Swapping side chains on a minibinder against a PaaI family thioesterase

The binder covers a surface of helices, loops and an exposed strand on a PaaI family thioesterase from Emcibacter. That surface mixes nonpolar patches with polar and charged groups.

Target sequence: MSLDLKQILPYVMHANKIGIEILGTEGTAVLSRLNYSDAISVGKGKGIIANGAVSTLLDTALGMAVFQKVGELRGMATLDLRVDFLRASTPFSPINARSECIRLTREVAFVQGEAWCEDPAQPVARASAAFSISDQNVGSMG

Starting binder, 88 residues: HRHLVEEFDLDFDDLREYLFPDFIDFDDDVARFAIEYLTRSGELRSATVEVPAEFFLPPTDPDEPVRDRITVTLDGNTLHLRFEREDR

Predicted complex (target, then binder):
């Protein structure tokens, strides 16, 4: 029986999908959103989404972009990941994200994404990553 | 001018695959992240990392330079996590 990491660990990512939804695709890009809730806000009364939750949005978005590009589930591991936080979210506003696999080789996917509230030219955060991926669907027990 | 850094070197026995640290929650003092990983024998394991919450406060002025960065790299069985906050 072959299982990839996402199938083995679904409760981890779902529990931390703190209002994250996948809105759809735009070619190879994935569109997603983190909905506002007080549970992920800084100081509760300020309505600003905590950067930890923003990083989870982008991590999810980048992983979905790999899936979108590859077209099937494969085992994946992060080789590196960087998230730059550029500005605070708009109070009480959801955060939108766009992610895309910009290059796929046999063994590595290079992905990037941005998150914004109202204006995609004014991002809240930007991320880039490289993921190793299985050469084929070999996410089996080793 | 200050540059705050928190680094973690997490050594895993027999590491095969891992997920990027996933945000769990935070309080006034710490943010908590889970790292789920798979050993080469197929065993599923979990670790929790606590990082000072100050690394995850959003910038108060959207026109300020990049203030915070999370970097994760894998080297063999060691996961290197680096949290940075540039404090002007």
């Amino acid at each position: 029986m072959s299982l990839d990491l996402k199938q083995i660990l679904p409760y981890v990512m779902h529990a931390n999908k703190i209002g994250i939804e996948i809105l759809g695709t735009e070619g190879t890009a994935v569109l997603s959103r983190l909905n506002y809730s007080d549970a992920i806000s800084v100081g509760k009364g300020k309505g600003i989404i905590a950067n930890g939750a923003v990083s989870t949005l982008l991590d999810t978005a980048l992983g979905m972009a790999v899936f979108q590009k590859v077209g099937e589930l494969r085992g994946m591991a992060t080789l590196d990941l960087r998230v730059d936080f550029l500005r605070a979210s708009t109070p009480f506003s959801p955060i939108n994200a766009r992610s895309e696999c910009i290059r796929l080789t046999r063994e590595v996917a290079f992905v990037q994404g941005e998150a914004w509230c109202e204006d995609p030219a004014q991002p809240v955060a930007r991320a880039s990553a490289a993921f190793s991926i299985s050469d084929q669907n070999v996410g089996s027990m080793g | 001018h200050r540059h705050l850094v928190e680094e973690f070197d997490l050594d895993f026995d027999d590491l095969r695959e891992y997920l990027f640290p996933d945000f769990i929650d935070f309080d006034d003092d710490v943010a908590r992240f889970a790292i789920e990983y798979l050993t080469r024998s197929g065993e599923l394991r979990s670790a929790t990392v606590e990082v000072p919450a100050e690394f995850f406060l959003p910038p108060t002025d959207p026109d300020e330079p990049v203030r915070d960065r999370i970097t994760v790299t894998l080297d063999g069985n060691t996961l290197h996590l680096r949290f940075e906050r540039e404090d002007r």

All structures and outcomes here are computed, plausible but untested by experiment. Swaps are always in the binder, and target residues are labelled as such. Each mutant is built on and compared with the best design so far, and only improvements carry forward.

Does Y18F favour or disfavour binding?

Prediction: It does neither. Without its hydroxyl, this strand residue still grazes target M76 and A77, though no longer T78. The hydroxyl seems dispensable.

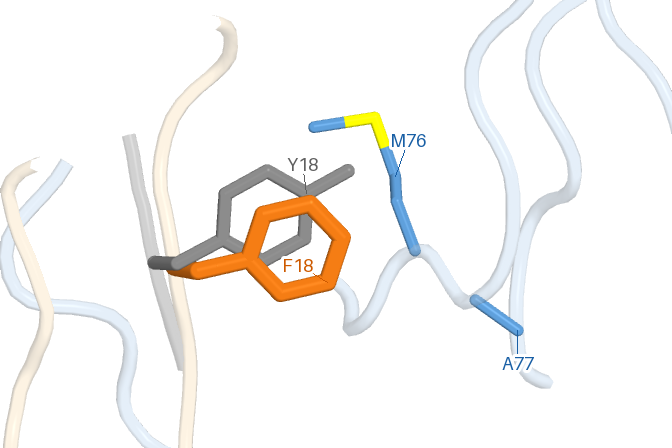
Y18F near target M76 and A77 (blue), with the old side chain (gray) overlaid on the pose of the new (orange). The close-ups each come from a single predicted structure, whose polar contacts are dashed; the text counts only contacts that most of the models share.

How does binding shift, if at all, with E17P, F20Y and I70V?

Prediction: It hardly shifts. Beforehand, E17 rests on target G75, loop residue F20 on target D59 and L81, and I70 skims target S55 and L81. The mutant cannot be placed reliably, so contacts cannot explain the tie.

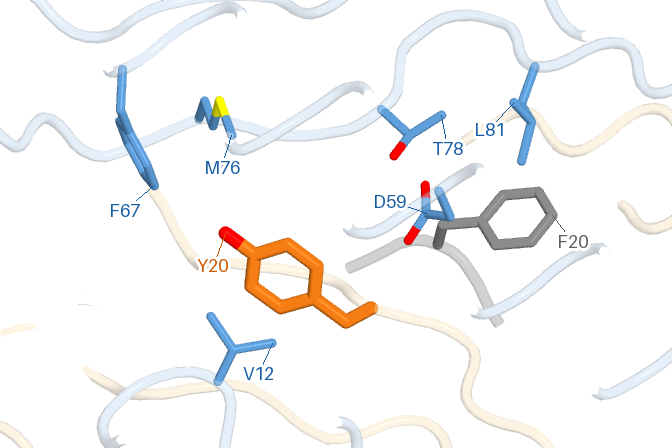
F20Y among target D59, T78 and L81.

Do L19Y, F23Y and R67A improve binding?

Prediction: No, binding declines. F23 originally lies against target G52 and A53, while the other two contribute little contact. An added hydroxyl may fit poorly there, but the new pose is uncertain and no swap is isolated.

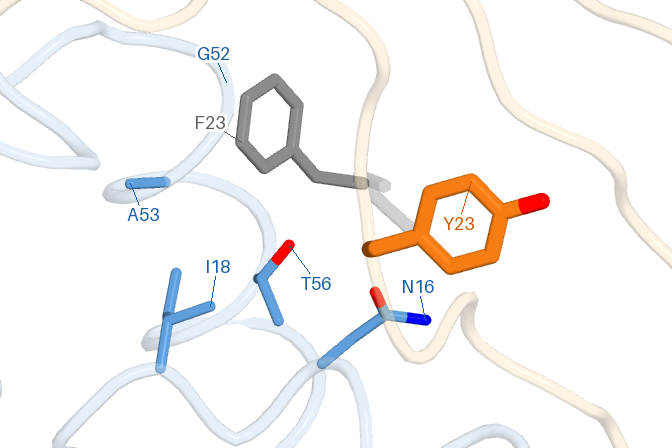
F23Y laid onto the earlier pose, beside target G52, A53 and T56.

Is D68Y better, worse or a tie?

Prediction: Worse. D68, on the binder's sixth strand, sits against target F85. Tyrosine may be too bulky here, though there is no dependable pose to check.

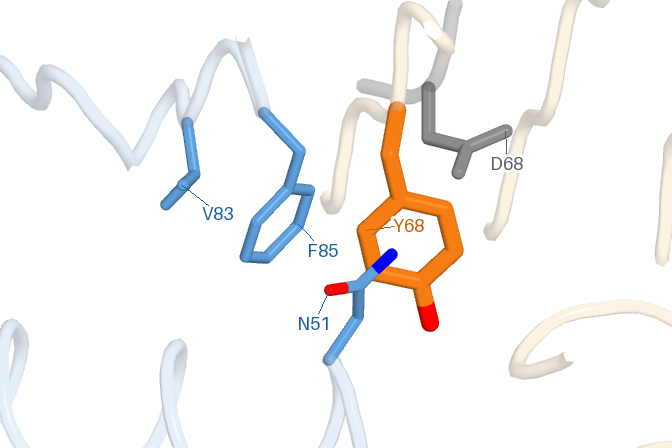
D68Y near target N51, V83 and F85.

Do E36Y and D68N reduce affinity?

Prediction: No, affinity seems to increase, and both swaps are kept. N68 stays against target F85 and adds a backbone hydrogen bond with target V83, while R69 gains a salt bridge to target D80. Position 36, on the fourth strand, leaves target V12 and just reaches K17. Shedding a charge may help the strands pair, but either swap could be responsible.

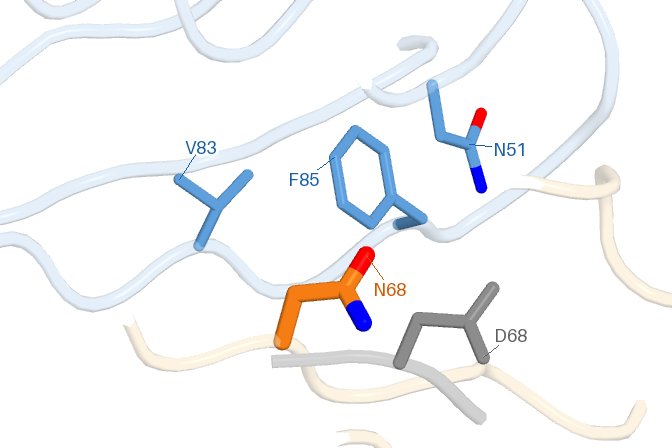
D68N near target N51, V83 and F85.

Does F26M favour or disfavour binding?

Prediction: It strongly favours binding and is kept. On the third strand, phenylalanine touches target I40, S41, V42 and A50. Methionine retains target V42 and forms a backbone hydrogen bond with target A39, while F23 gains target A50 and Y36 bonds to target H14. A slimmer, flexible side chain probably lets the strand settle closer.

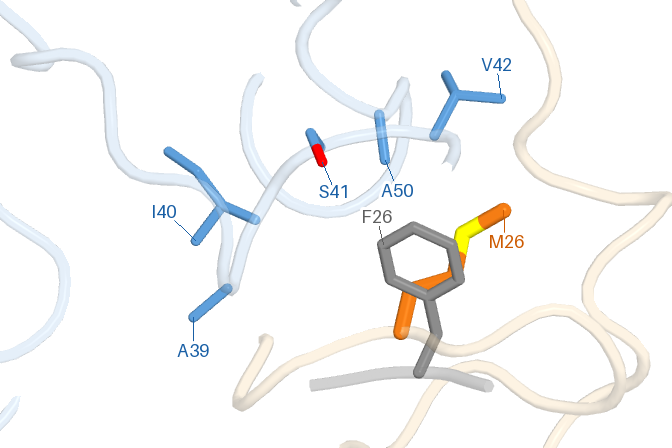
F26M beside target A39, I40, S41, V42 and A50.

Which way, if any, does binding move with F56L?

Prediction: Sharply downward. Leucine preserves this loop's contacts with target N51 and G52, yet the third strand loses contacts with target A39 and A50. The ring may brace the wider interface, since local contacts do not explain the drop.

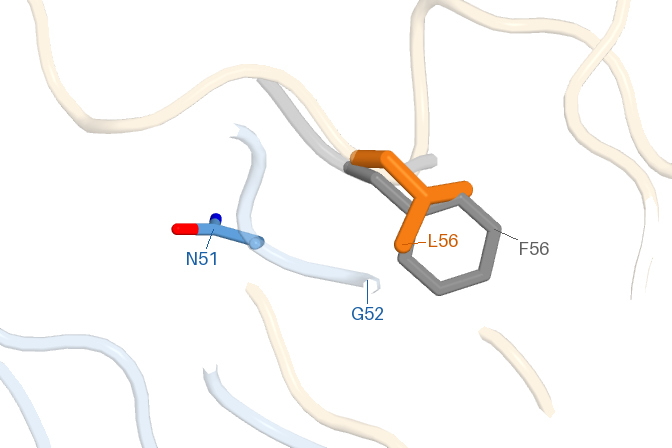
F56L beside target N51 and G52.

Does L57V improve on the best design so far?

Prediction: No, binding declines. Leucine touches target V42, and its backbone bonds to target N51. Valine merely brushes that asparagine, and may be too short, or branch too near the backbone, for this loop.

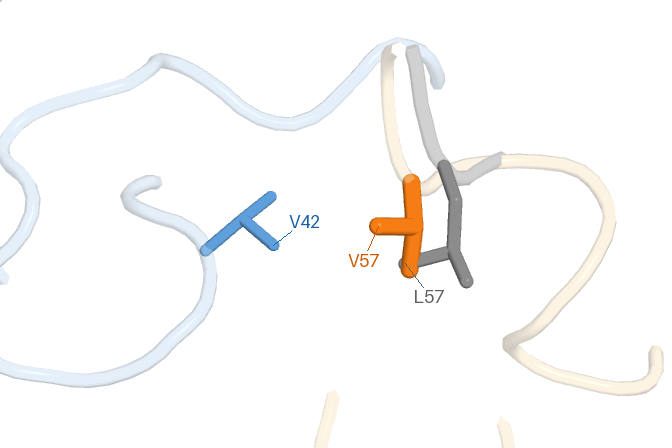
L57V near target V42.

Does P59N rate as better, worse or a tie?

Prediction: A tie. This loop position trades packing against target F85 and R87 for hydrogen bonds to the backbone of target F85 and L86, perhaps an even exchange. The bond from M26 to target A39 also goes, so it appears inessential.

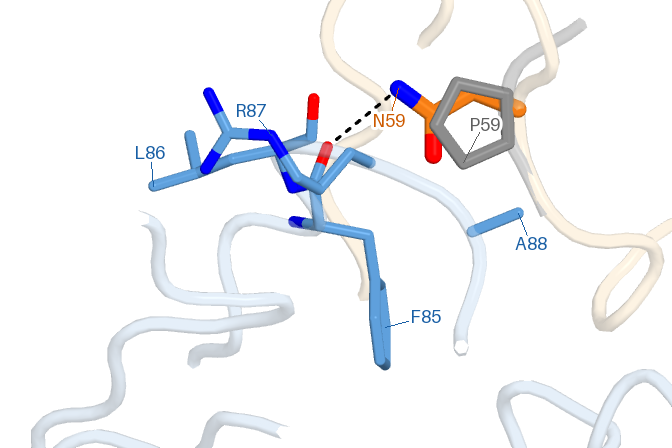
P59N alongside target F85, L86, R87 and A88.

Does V72T reduce affinity?

Prediction: No, affinity seems to rise, and the swap is kept. Threonine resembles valine in shape and preserves the sixth strand's backbone pairing with target L79. Its hydroxyl adds a hydrogen bond to the backbone of target T78, the likely source of the gain.

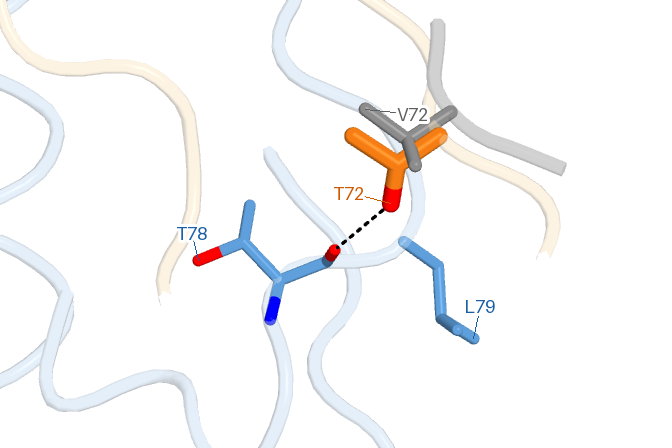
V72T beside target T78 and L79.

Do D25N and N68L favour or disfavour binding?

Prediction: They disfavour it. L68 keeps the contacts with target V83 and F85, but N25 loosens from target A39, and P58 loses target V42 and I48. The cost cannot be assigned to either swap alone.

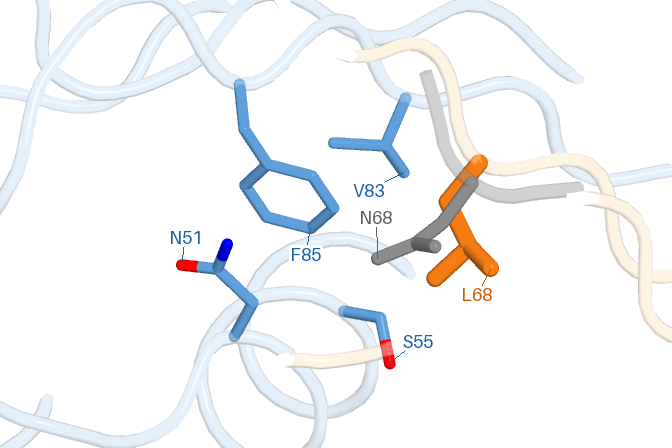
N68L among target N51, S55, V83 and F85.

How does binding shift, if at all, with P58V and P65D?

Prediction: It shifts far downward. Loop position 58 keeps target I48 and A88 but loses V42, position 65 leaves target L86, and the binder moves. Lost proline rigidity or a charge beside leucine could each contribute.

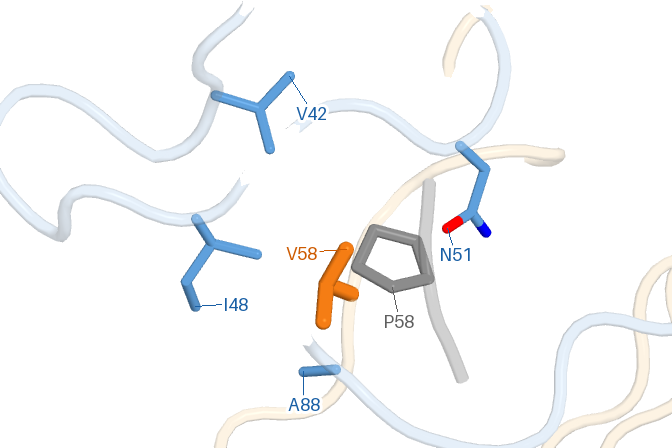
P58V among target V42, I48, N51 and A88.

Does E17M improve binding?

Prediction: No, binding is on a par. On the second strand, methionine settles against target V138, which glutamate only skims. Contacts with target A39 lapse elsewhere, and the extra nonpolar packing brings no apparent net benefit.

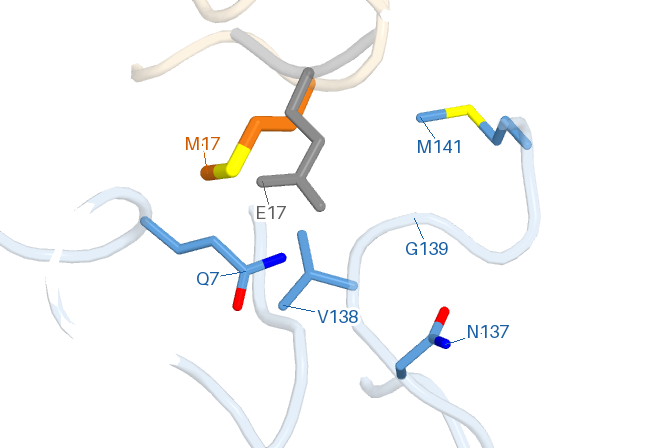
E17M near target Q7, V138 and G139.

Is the mutant with M26Q, L38V and P65I better, worse or a tie?

Prediction: Better, and all three swaps are kept. Q26 holds target V42 without the bond to target A39, V38 newly grazes target Q7, and I65 stays on target L86. Elsewhere, R16 gains a salt bridge with target D4 and V66 meets target F85. These additions may outweigh the losses, though no single swap earns the credit.

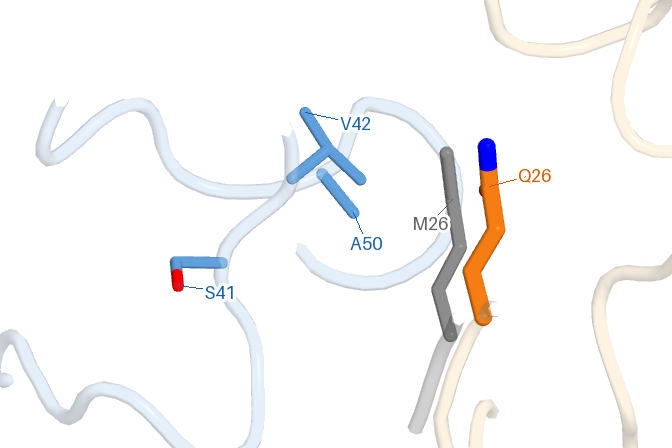
M26Q beside target S41, V42 and A50.

Do F20L and F23D reduce affinity?

Prediction: Yes, affinity seems to fall steeply, and the mutant has no trustworthy pose. Beforehand, F20 covers target D59, T78 and L81, and F23 covers target I40, A50, G52 and A53. The latter patch is largely nonpolar and probably a poor home for a short, charged side chain.

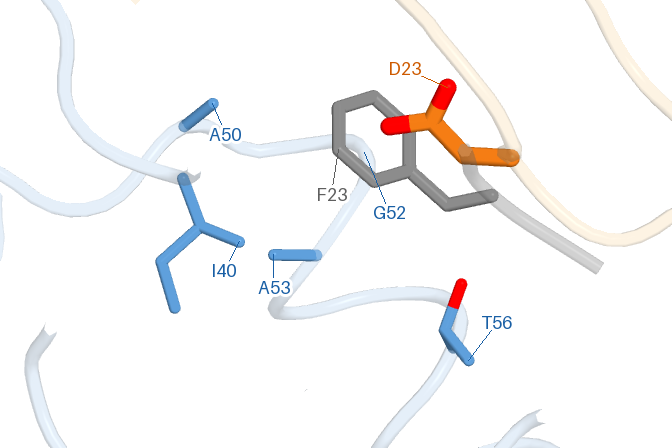
F23D among target I40, A50, G52, A53 and T56.

Do P21F and F23D favour or disfavour binding?

Prediction: They strongly disfavour it. D23 gives up the ring's patch and only skims target I18 and T56. Loop position 21 exchanges a light touch on target T56 for others on H14 and D59, and the binder shifts. Both mutants containing F23D fare badly, which implicates it without isolating it.

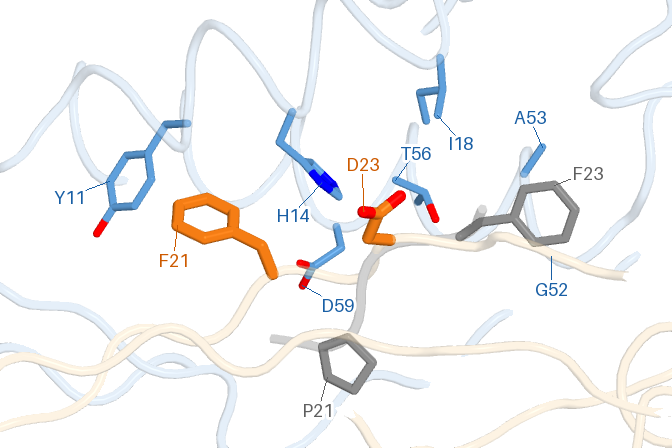
F23D and P21F near target H14, I18, T56 and D59.

How does binding respond to I24N?

Prediction: It drops sharply. On the third strand, isoleucine hardly reaches target H14 and A39, whereas asparagine lies against target H14 and bonds to K17. However, R16 loses target D4 and Q26 loses target V42. Isoleucine may support the strand's shape, a role that new contacts would not replace.

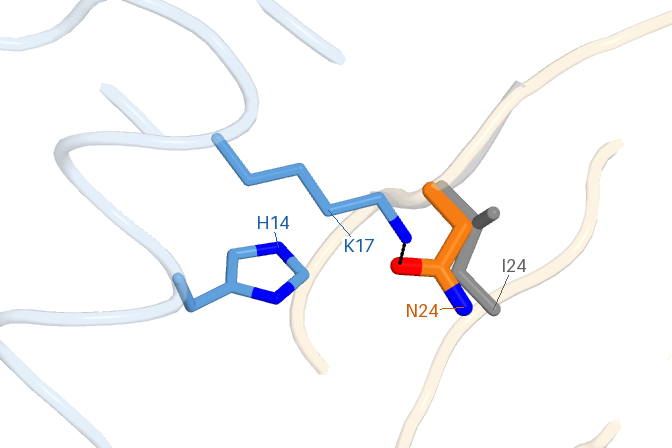
I24N beside target H14 and K17.

Do L19S and F20L improve binding?

Prediction: No, binding declines. L20 still touches target D59, T78 and L81, but serine at 19 loses leucine's packing against target Y11. That loss is a plausible cause, although the smaller side chain at 20 may also matter.

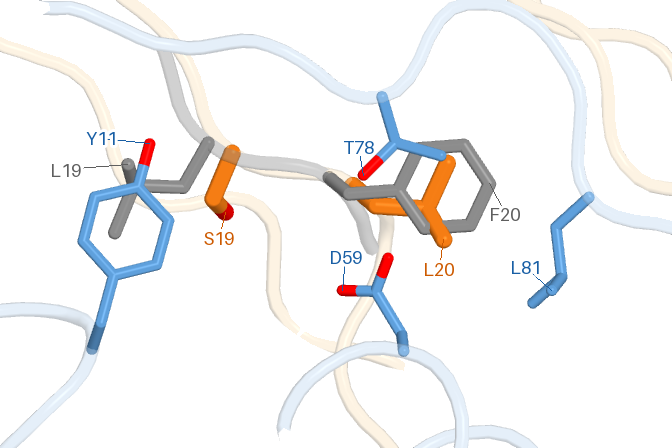
F20L and L19S near target Y11, D59, T78 and L81.

Is I70A better, worse or a tie?

Prediction: A tie. Alanine keeps the backbone hydrogen bond with target L81, suggesting that this sixth-strand position works mainly through its backbone.

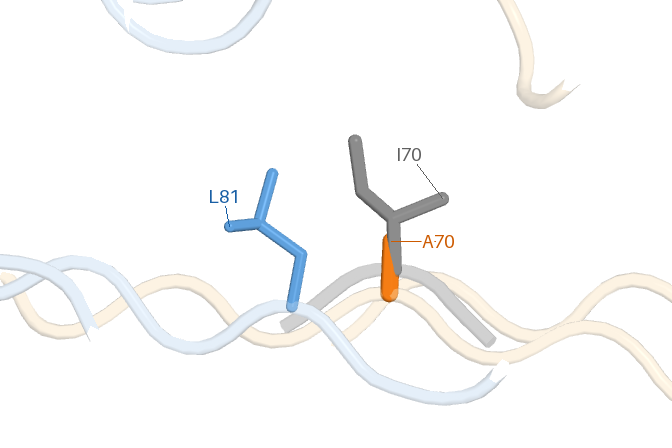
I70A beside target L81.

The best design overall carries F26Q (by way of methionine), E36Y, L38V, P65I, D68N and V72T. It is predicted to bind far better than the start, with a confidently modelled interface.

Final sequence: HRHLVEEFDLDFDDLREYLFPDFIDQDDDVARFAIYYVTRSGELRSATVEVPAEFFLPPTDPDEIVRNRITTTLDGNTLHLRFEREDR

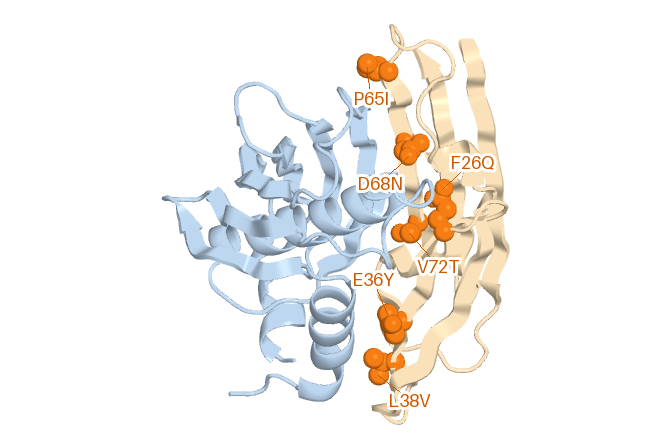
The final complex, with the target pale blue, the binder pale orange and side chains that differ from the start as orange spheres.

The predictions favour a binder that pairs a strand with the target's, joining the backbones of binder positions 66, 68, 70 and 72 to target F85, V83, L81 and L79. Along it, they prefer threonine at 72, support asparagine at 68 and a nonpolar residue at 65, and tolerate alanine at 70. Binder R16, R67 and R69 complement target D4, D84 and D80.

They also favour nonpolar packing around target G52, with phenylalanine at binder position 56 and probably 23, and likely benefit from L19 and F20 nearby. Position 26 appears to suit a flexible side chain better than a ring. The changes to avoid are aspartate at 23, tyrosine at 68, P58V together with P65D, and swaps such as I24N and L57V, whose original side chains seem to matter more than their sparse contacts suggest.